# Swaps in an antibody Fv against a BolA family regulator

The starting design is an antibody Fv modelled against a BolA family transcriptional regulator from Pseudomonadota. Its heavy chain (HC) and light chain (LC) sit across the target's strands and reach the neighbouring helices and C-terminus.

Target: MNTEQAIRERLSVLHPSAVELRDDSDSHAGHAGHRPGGGSHWQLTIVSEAFRGQPPVARHRMVYEALGDLMKRDIHALQIEAFAPEQL

Starting design: VH: QVQLVQSGAEVKKPGASVKVSCKASGYTFTDYPIHWVRQAPGQGLEWMGRIDPDVGITKYAPRLQDRVTMTRDTSTSTVYMELSSLRSEDTAVYYCARPHGGPRSKNFVWGQGTTVTVSS VL: DVVMTQSPLSLPVTLGQPASISCKSSQSTDQPGKFIILNWFQQRPGQSPRRLIYKASDRISGVPDRFSGSGSGTDFTLKISRVEAEDVGVYYCMQQTILLITFGQGTRLEIK

In silico complex, binder last:
Amino acid sequence: MNTEQAIRERLSVLHPSAVELRDDSDSHAGHAGHRPGGGSHWQLTIVSEAFRGQPPVARHRMVYEALGDLMKRDIHALQIEAFAPEQL
Amino acid sequence: QVQLVQSGAEVKKPGASVKVSCKASGYTFTDYPIHWVRQAPGQGLEWMGRIDPDVGITKYAPRLQDRVTMTRDTSTSTVYMELSSLRSEDTAVYYCARPHGGPRSKNFVWGQGTTVTVSS
Amino acid sequence: DVVMTQSPLSLPVTLGQPASISCKSSQSTDQPGKFIILNWFQQRPGQSPRRLIYKASDRISGVPDRFSGSGSGTDFTLKISRVEAEDVGVYYCMQQTILLITFGQGTRLEIK
């Protein structure tokens, strides 16, 4: 299972209506934590009913909790946009 | 009340850049994205992009991707839209807008608009 | 790029008569697992746009019930059952995804 598939599987606990991932690793080439073949730096946009009424800090925490140990092993940097459906 | 207040009108020459500001008040600035939409005289609406002010992530319309930059300053609750390499067809009213996140409302809250005129 | 095509672009209507505006999208809203919604906006002369219809058919609070939206996939319709003078303006369909927004060209509704 590649990193993108693992991220999508972990995020399923949030029952998202949409998940968009962009592998941003090449824009960070030469930095500590960069790995050949990508998969270290991600930009996530996620839409879920679970975020309704939650402040940004809580929405980001929910994402980090869902990803769990992927944040230690595979993901060195993660930018998160987390919206309830009506926020778009 | 949620309010978006934009900077004043601008007159620019072709090839220049313009930077329009949009100051937000009446809500937690980082809770909602800010969109930019423009409307040329007598023309329809064109979405330019959006910015998430919490993290600074931007999404741009493909037509404008090479010329538009959106930024924010959380200390002043302000977003900025910069359009470079201006052309006469960039003459328009530029609006910032926020999705209305209040109870039962799905309408956008719009800034008052900023007229940008590009002429030689 | 998503293209939203409205017809007609100009719509002269007699007061009290119905009006109908078509919107066709190059991208279907019926894609499993994707957030793709179709909206209708109204812009009265000299005013900011306002949303009338959310997700093809859900009328926004405060919008008169003479406005209705229908359609799915790539084909959508906004109907006004009885046009009133205050309905003069430009009507836009708008498709929204998680990443992008695209407006149609607009339909100018006028009283003839």

Numbering is sequential along each chain and follows no antibody scheme. Binder residues carry HC or LC, and unprefixed residues belong to the target.

CDR-H2 gathers around E81: HC R50 forms a salt bridge with it, while HC D52 and HC I57 lie against it. Nearby, HC K59 hydrogen-bonds to Q43 and HC D54 to H60. In CDR-L3, LC Q96 hydrogen-bonds to the backbone of the terminal L88, and LC I98 covers a patch including A18, E20, T45 and V47. All structures and binding effects described here are computed predictions, not measurements.

Each design is compared with its parent, the best design so far.

## 1. HC R50D and LC Q96F

With HC R50D and LC Q96F, predicted affinity falls sharply, and the parent stays. No reliable pose emerges. An acid replaces the salt-bridge partner of E81, and phenylalanine cannot supply the hydrogen bond to L88, so either swap could be responsible.

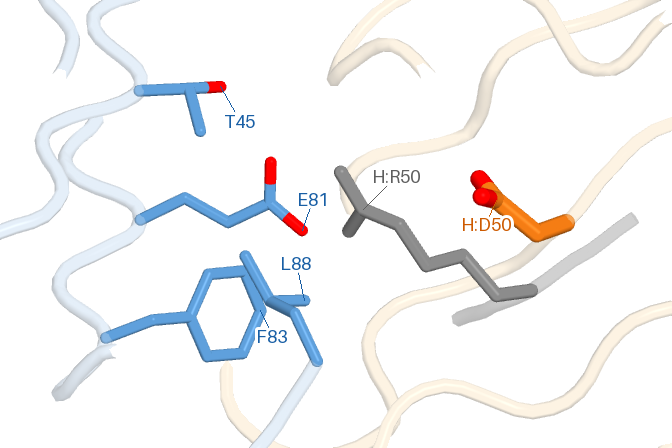
HC R50D near T45, E81, F83 and L88, with the old side chain gray, the new one orange and target residues blue. Dashes in these pictures mark polar contacts in a single prediction; a bond that most other predictions lack is treated as absent in the text.

## 2. HC I57D

HC I57D makes the modelled interaction much weaker and is dropped. The isoleucine rests against Q43, Q79 and E81, whereas the aspartate design cannot be placed with confidence. Trading that contact for another negative charge near E81 is a plausible cause.

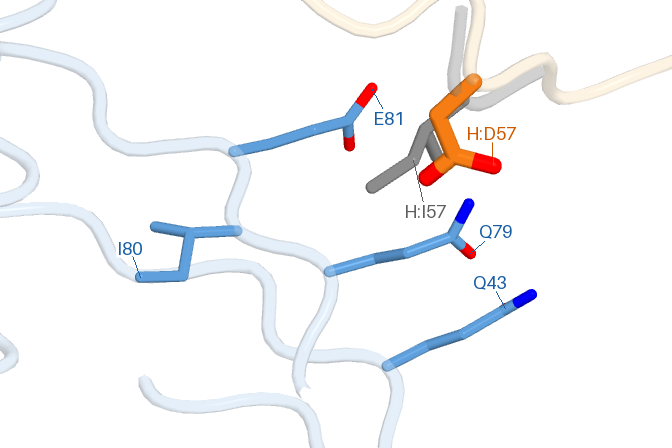
HC I57D beside Q43, Q79, I80 and E81.

## 3. LC F35L and LC I101L

LC F35L with LC I101L leaves predicted affinity about level, so neither is kept. At LC 35, leucine touches V47 in place of the ring's contacts with A18, P85 and L88. LC 101 has no lasting target contact in either form.

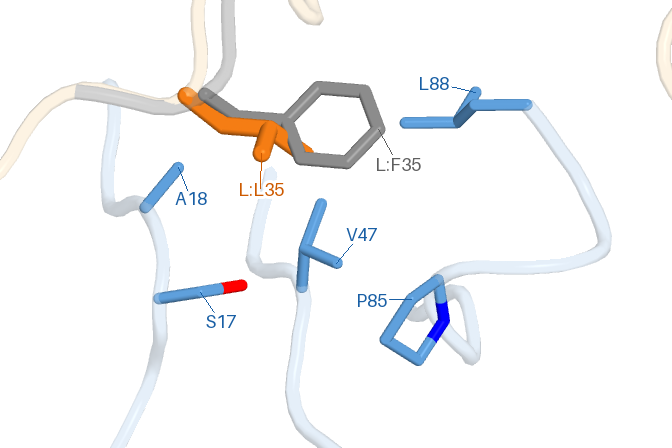
LC F35L with S17, A18, V47, P85 and L88.

## 4. HC R50M

HC R50M alone is far inferior by the score, and arginine stays. Methionine offers a long side chain but no charge to pair with E81. There is no dependable pose to inspect, but the result suggests that the salt bridge matters.

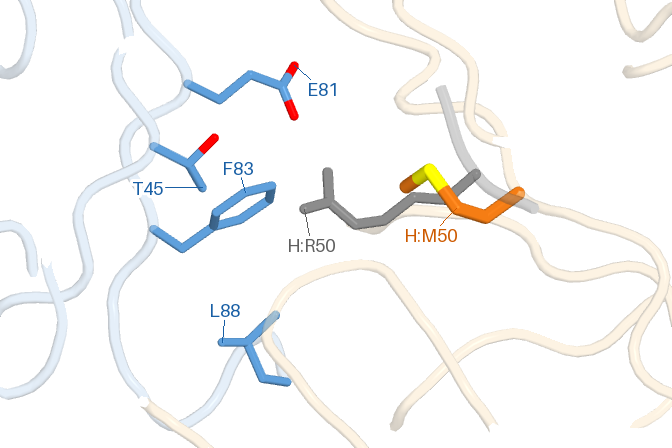
HC R50M among T45, E81, F83 and L88.

## 5. HC R104G

Predicted affinity hardly moves with HC R104G, which is set aside. Neither residue steadily engages the target, so this arginine seems dispensable. Elsewhere in CDR-H3, HC H100 picks up contact with E86 to no evident benefit.

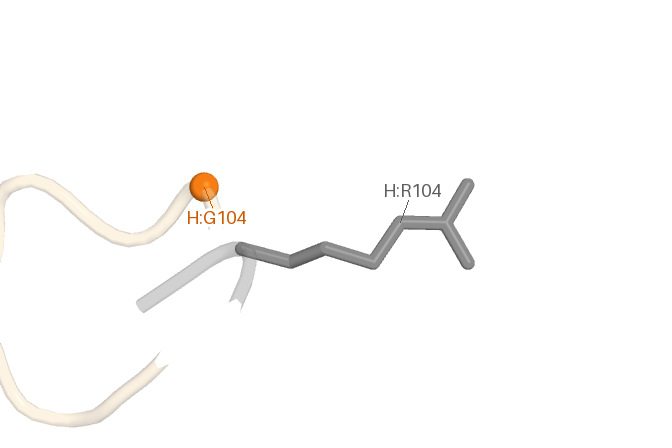
HC R104G, with no target residue close enough to draw.

## 6. HC D52N

Predicted affinity rises with HC D52N, and this design becomes the parent. Aspartate touches E81 and F83, placing one carboxylate near another. The similarly sized but neutral asparagine hydrogen-bonds to E81, which probably explains the gain in this setting. Its F83 contact goes, as do those of HC D31 with P56, HC P99 with Q87 and LC I98 with V47.

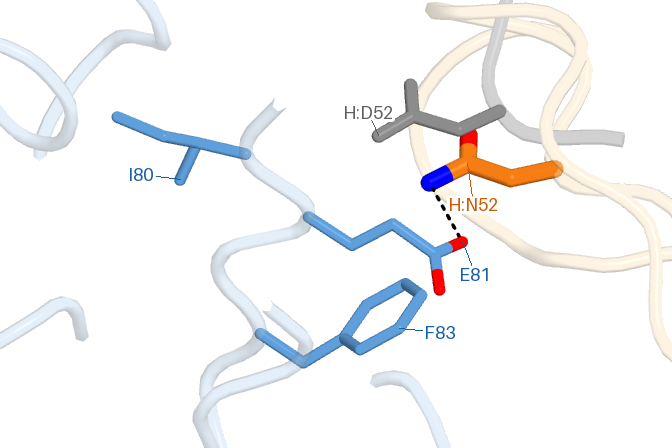
HC D52N next to I80, E81 and F83.

## 7. LC G33Q and LC F35A

Combining LC G33Q and LC F35A gives roughly a tie, and the parent remains. LC Q33 makes a backbone-to-backbone hydrogen bond with V19, where glycine only grazes S17 and A18. LC 35 shifts its contact from L88 to A18, and LC Q96 loses its bond to L88. The gains and losses may cancel.

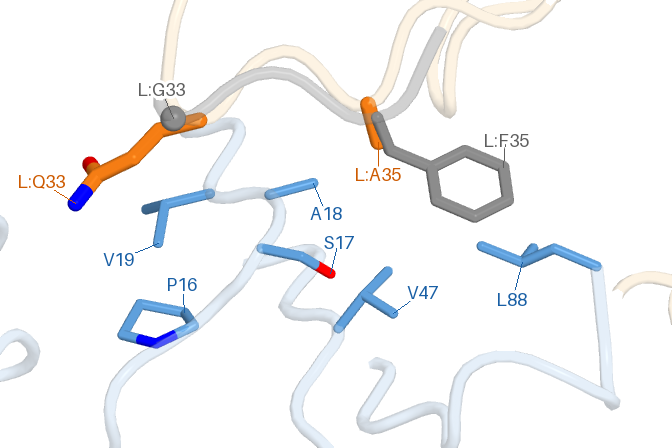
LC F35A and LC G33Q with S17, A18, V19, V47 and L88.

## 8. HC K106N and LC F35M

The modelled interaction is about as strong after HC K106N and LC F35M, and neither carries forward. HC N106 brushes E86, while the lysine has no regular partner. Methionine at LC 35 meets V47 instead of L88, another sign that the ring is optional.

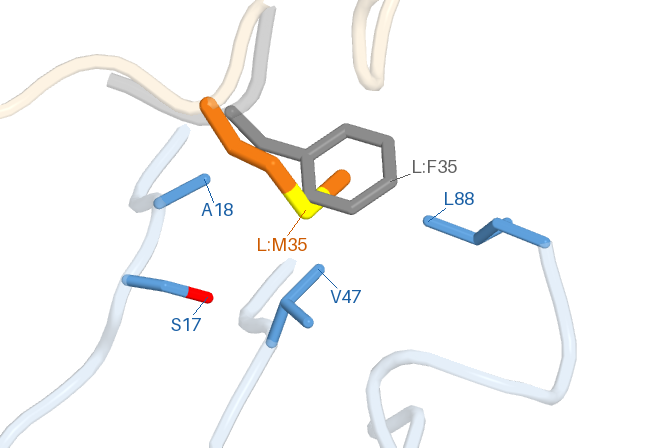
LC F35M near S17, A18, V47 and L88.

## 9. HC N52R and HC H100L

Predicted affinity is much lower with HC N52R and HC H100L, so both are discarded. Arginine replaces the hydrogen bond to E81 with a salt bridge and touches F83, but HC I57 and HC K59 both lose Q43. HC L100 also lacks histidine's contact with E86. The bulky arginine may unsettle its neighbours, though the two swaps cannot be separated.

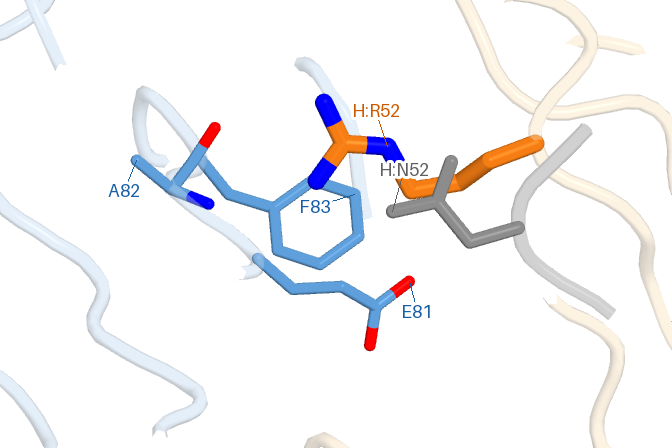
HC N52R beside E81, A82 and F83.

## 10. LC F35G

LC F35G makes little difference to predicted affinity and is not retained. The ring's contact with L88 gives way to a main-chain hydrogen bond with S17, and LC I98 reaches V19. Apparently the loop can compensate even for losing this side chain entirely.

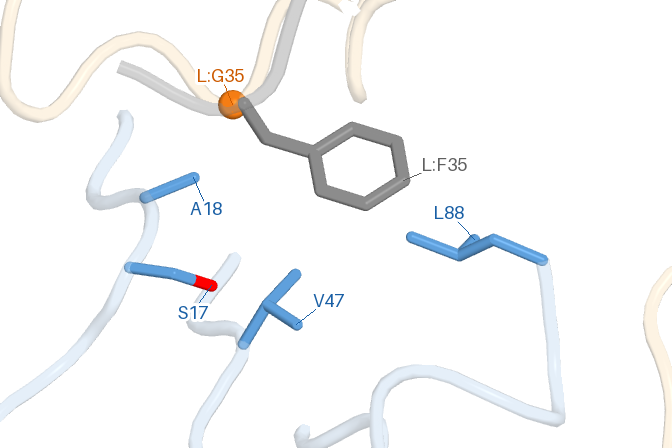
LC F35G alongside S17, A18, V47 and L88.

## 11. HC D54Y and LC I98P

With HC D54Y and LC I98P, the modelled interaction gets stronger, and both enter the parent. Tyrosine lies against P56 and H60, where aspartate only skims P56. Proline at LC 98 meets V47 and L88 instead of A18, E20 and T45. Elsewhere, LC K34 gains a salt bridge with E20 and LC L99 reaches T45, although HC K59 now sits near the like-charged R22.

An aromatic ring suits proline and histidine surfaces, and the new proline may stiffen CDR-L3. Either or both could account for the gain.

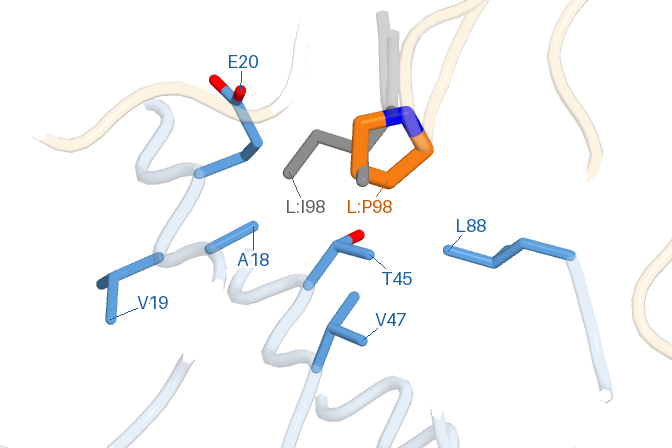
LC I98P with A18, E20, T45, V47 and L88.

## 12. HC I57R and LC Q96F

The design carrying HC I57R and LC Q96F is far inferior by the score, so the parent holds. Where isoleucine simply touches E81, arginine adds a salt bridge, contact with Q43, and hydrogen bonds to T45 and the L44 backbone. LC F96 touches L88 but cannot keep glutamine's hydrogen bond.

HC K59 also loses Q43, LC L99 loses T45, and LC P98 trades V47 for T45. These losses may outweigh the added bonds, but neither swap can be blamed alone.

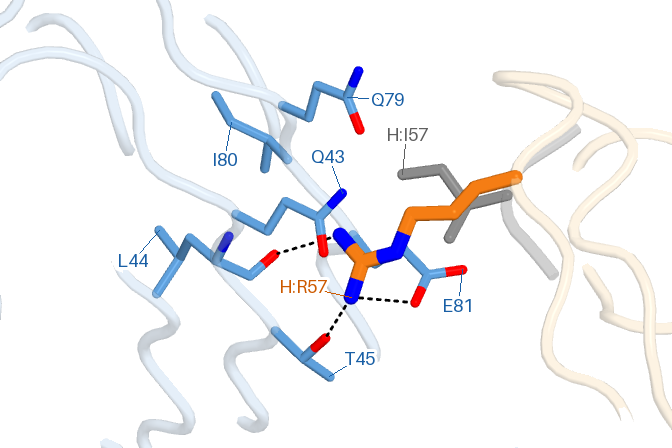
HC I57R among Q43, L44, T45, Q79 and E81.

## 13. HC R50G and HC G101S

HC R50G plus HC G101S lowers predicted affinity steeply, and both are dropped. HC G50 has no hold on E81, and HC S101 loses a faint contact with E86. HC I57 leaves E81, while HC K59 switches from Q43 to a salt bridge with it. Given design 4, the missing arginine is the likelier cause, and the lysine seems unable to stand in.

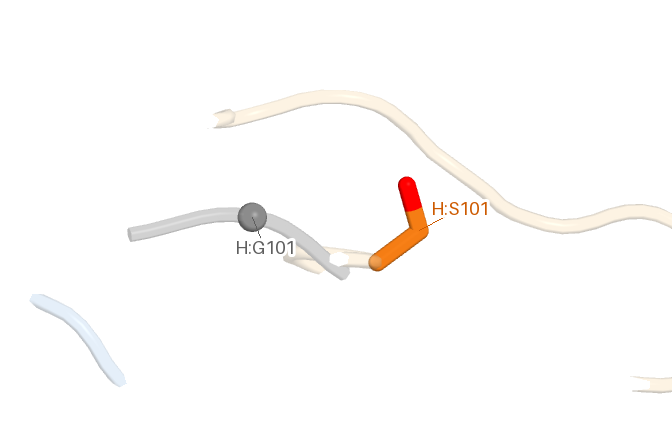
HC G101S, with the old binder laid onto the new pose and no target residue close enough to draw.

## 14. LC K34L and LC P98K

After LC K34L and LC P98K, the modelled interaction is much weaker, and the parent is unchanged. Leucine forfeits the salt bridge with E20. The new lysine only grazes that acid and gives up proline's contacts with V47 and L88. HC Y32 also loses Q87 and HC K59 loses Q43, suggesting that the pair disturbs the wider interface.

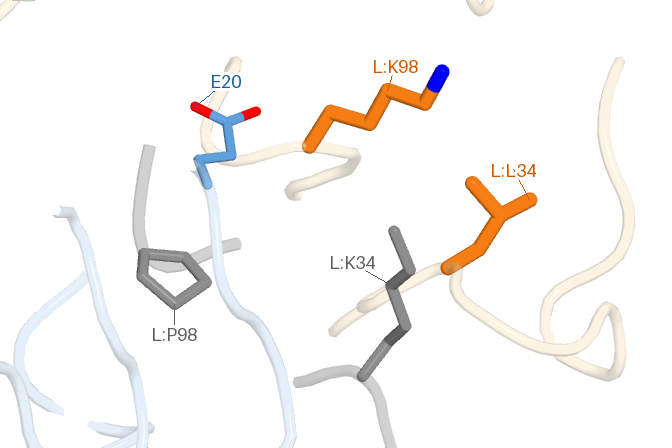
LC P98K and LC K34L near E20, with the old binder laid onto the new pose.

## 15. HC R50A and HC I57E

Predicted affinity falls a long way with HC R50A and HC I57E, so neither is kept. Alanine loses the salt bridge to E81, while the new glutamate pairs with R22 but also lies against the acidic E81. The links from HC K59 to Q43 and LC K34 to E20 disappear, though LC G33 gains a backbone bond with V19. Poor charge matching around E81 is a likely explanation.

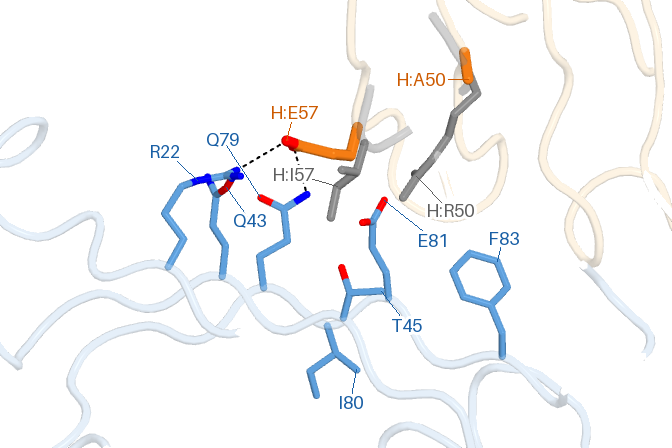
HC I57E and HC R50A with R22, Q43, T45, E81 and F83.

## 16. HC N52D and HC I57S

HC N52D with HC I57S is superior by the score and becomes the parent. Serine keeps isoleucine's contact with E81 and adds a hydrogen bond. Aspartate gives up asparagine's bond and restores the like-charge pairing, but regains F83. HC K59 leaves Q43 and R22 for a salt bridge with E81, HC Y54 reaches V57, and HC P33 meets Q87.

The opposite swap at HC 52 helps in design 6, so context seems to matter. With serine and lysine both engaging E81, a nearby aspartate may be easier to tolerate.

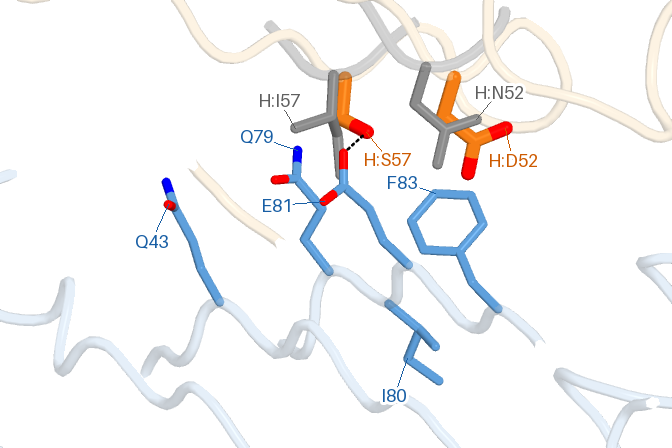
HC I57S and HC N52D beside Q43, Q79, E81 and F83.

## The final design and what this target wants

Design 16 is the best overall, with predicted affinity far higher than the start and a confidently modelled interface. It carries HC D54Y, HC I57S and LC I98P, with HC 52 back at aspartate.

Final design: VH: QVQLVQSGAEVKKPGASVKVSCKASGYTFTDYPIHWVRQAPGQGLEWMGRIDPYVGSTKYAPRLQDRVTMTRDTSTSTVYMELSSLRSEDTAVYYCARPHGGPRSKNFVWGQGTTVTVSS VL: DVVMTQSPLSLPVTLGQPASISCKSSQSTDQPGKFIILNWFQQRPGQSPRRLIYKASDRISGVPDRFSGSGSGTDFTLKISRVEAEDVGVYYCMQQTPLLITFGQGTRLEIK

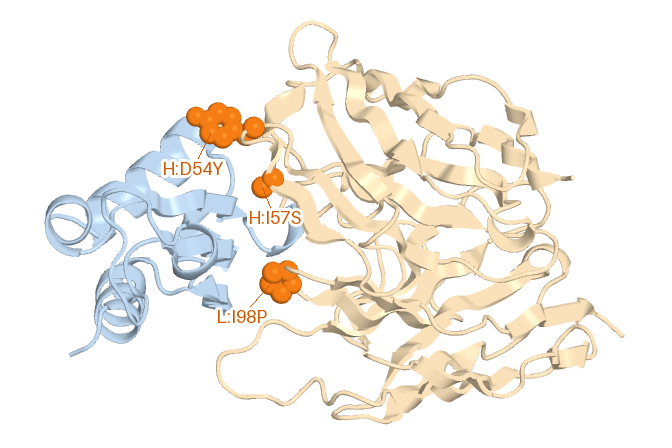
The whole final complex, with the target pale blue, the binder pale orange and side chains that differ from the start as orange spheres.

Above all, the predictions favor an arginine at HC 50 paired with E81, supported by HC K59 and a small, neutral hydrogen-bond donor: serine at HC 57 or, in another background, asparagine at HC 52. They also favor tyrosine at HC 54 over P56, V57 and H60 together with proline at LC 98 against V47 and L88. The best model keeps LC K34 paired with E20 and LC Q96 bonded to the L88 backbone, though neither is tested alone. LC 35 accepts several smaller residues, and HC 104 tolerates glycine.

The predictions argue against replacing HC R50 or putting an acid at HC 57. Arginine at HC 52 or HC 57, phenylalanine at LC 96, leucine at LC 34 and lysine at LC 98 also look unfavorable, on the evidence of paired swaps only. An extra salt bridge appears to be a poor trade when the contacts around it come apart.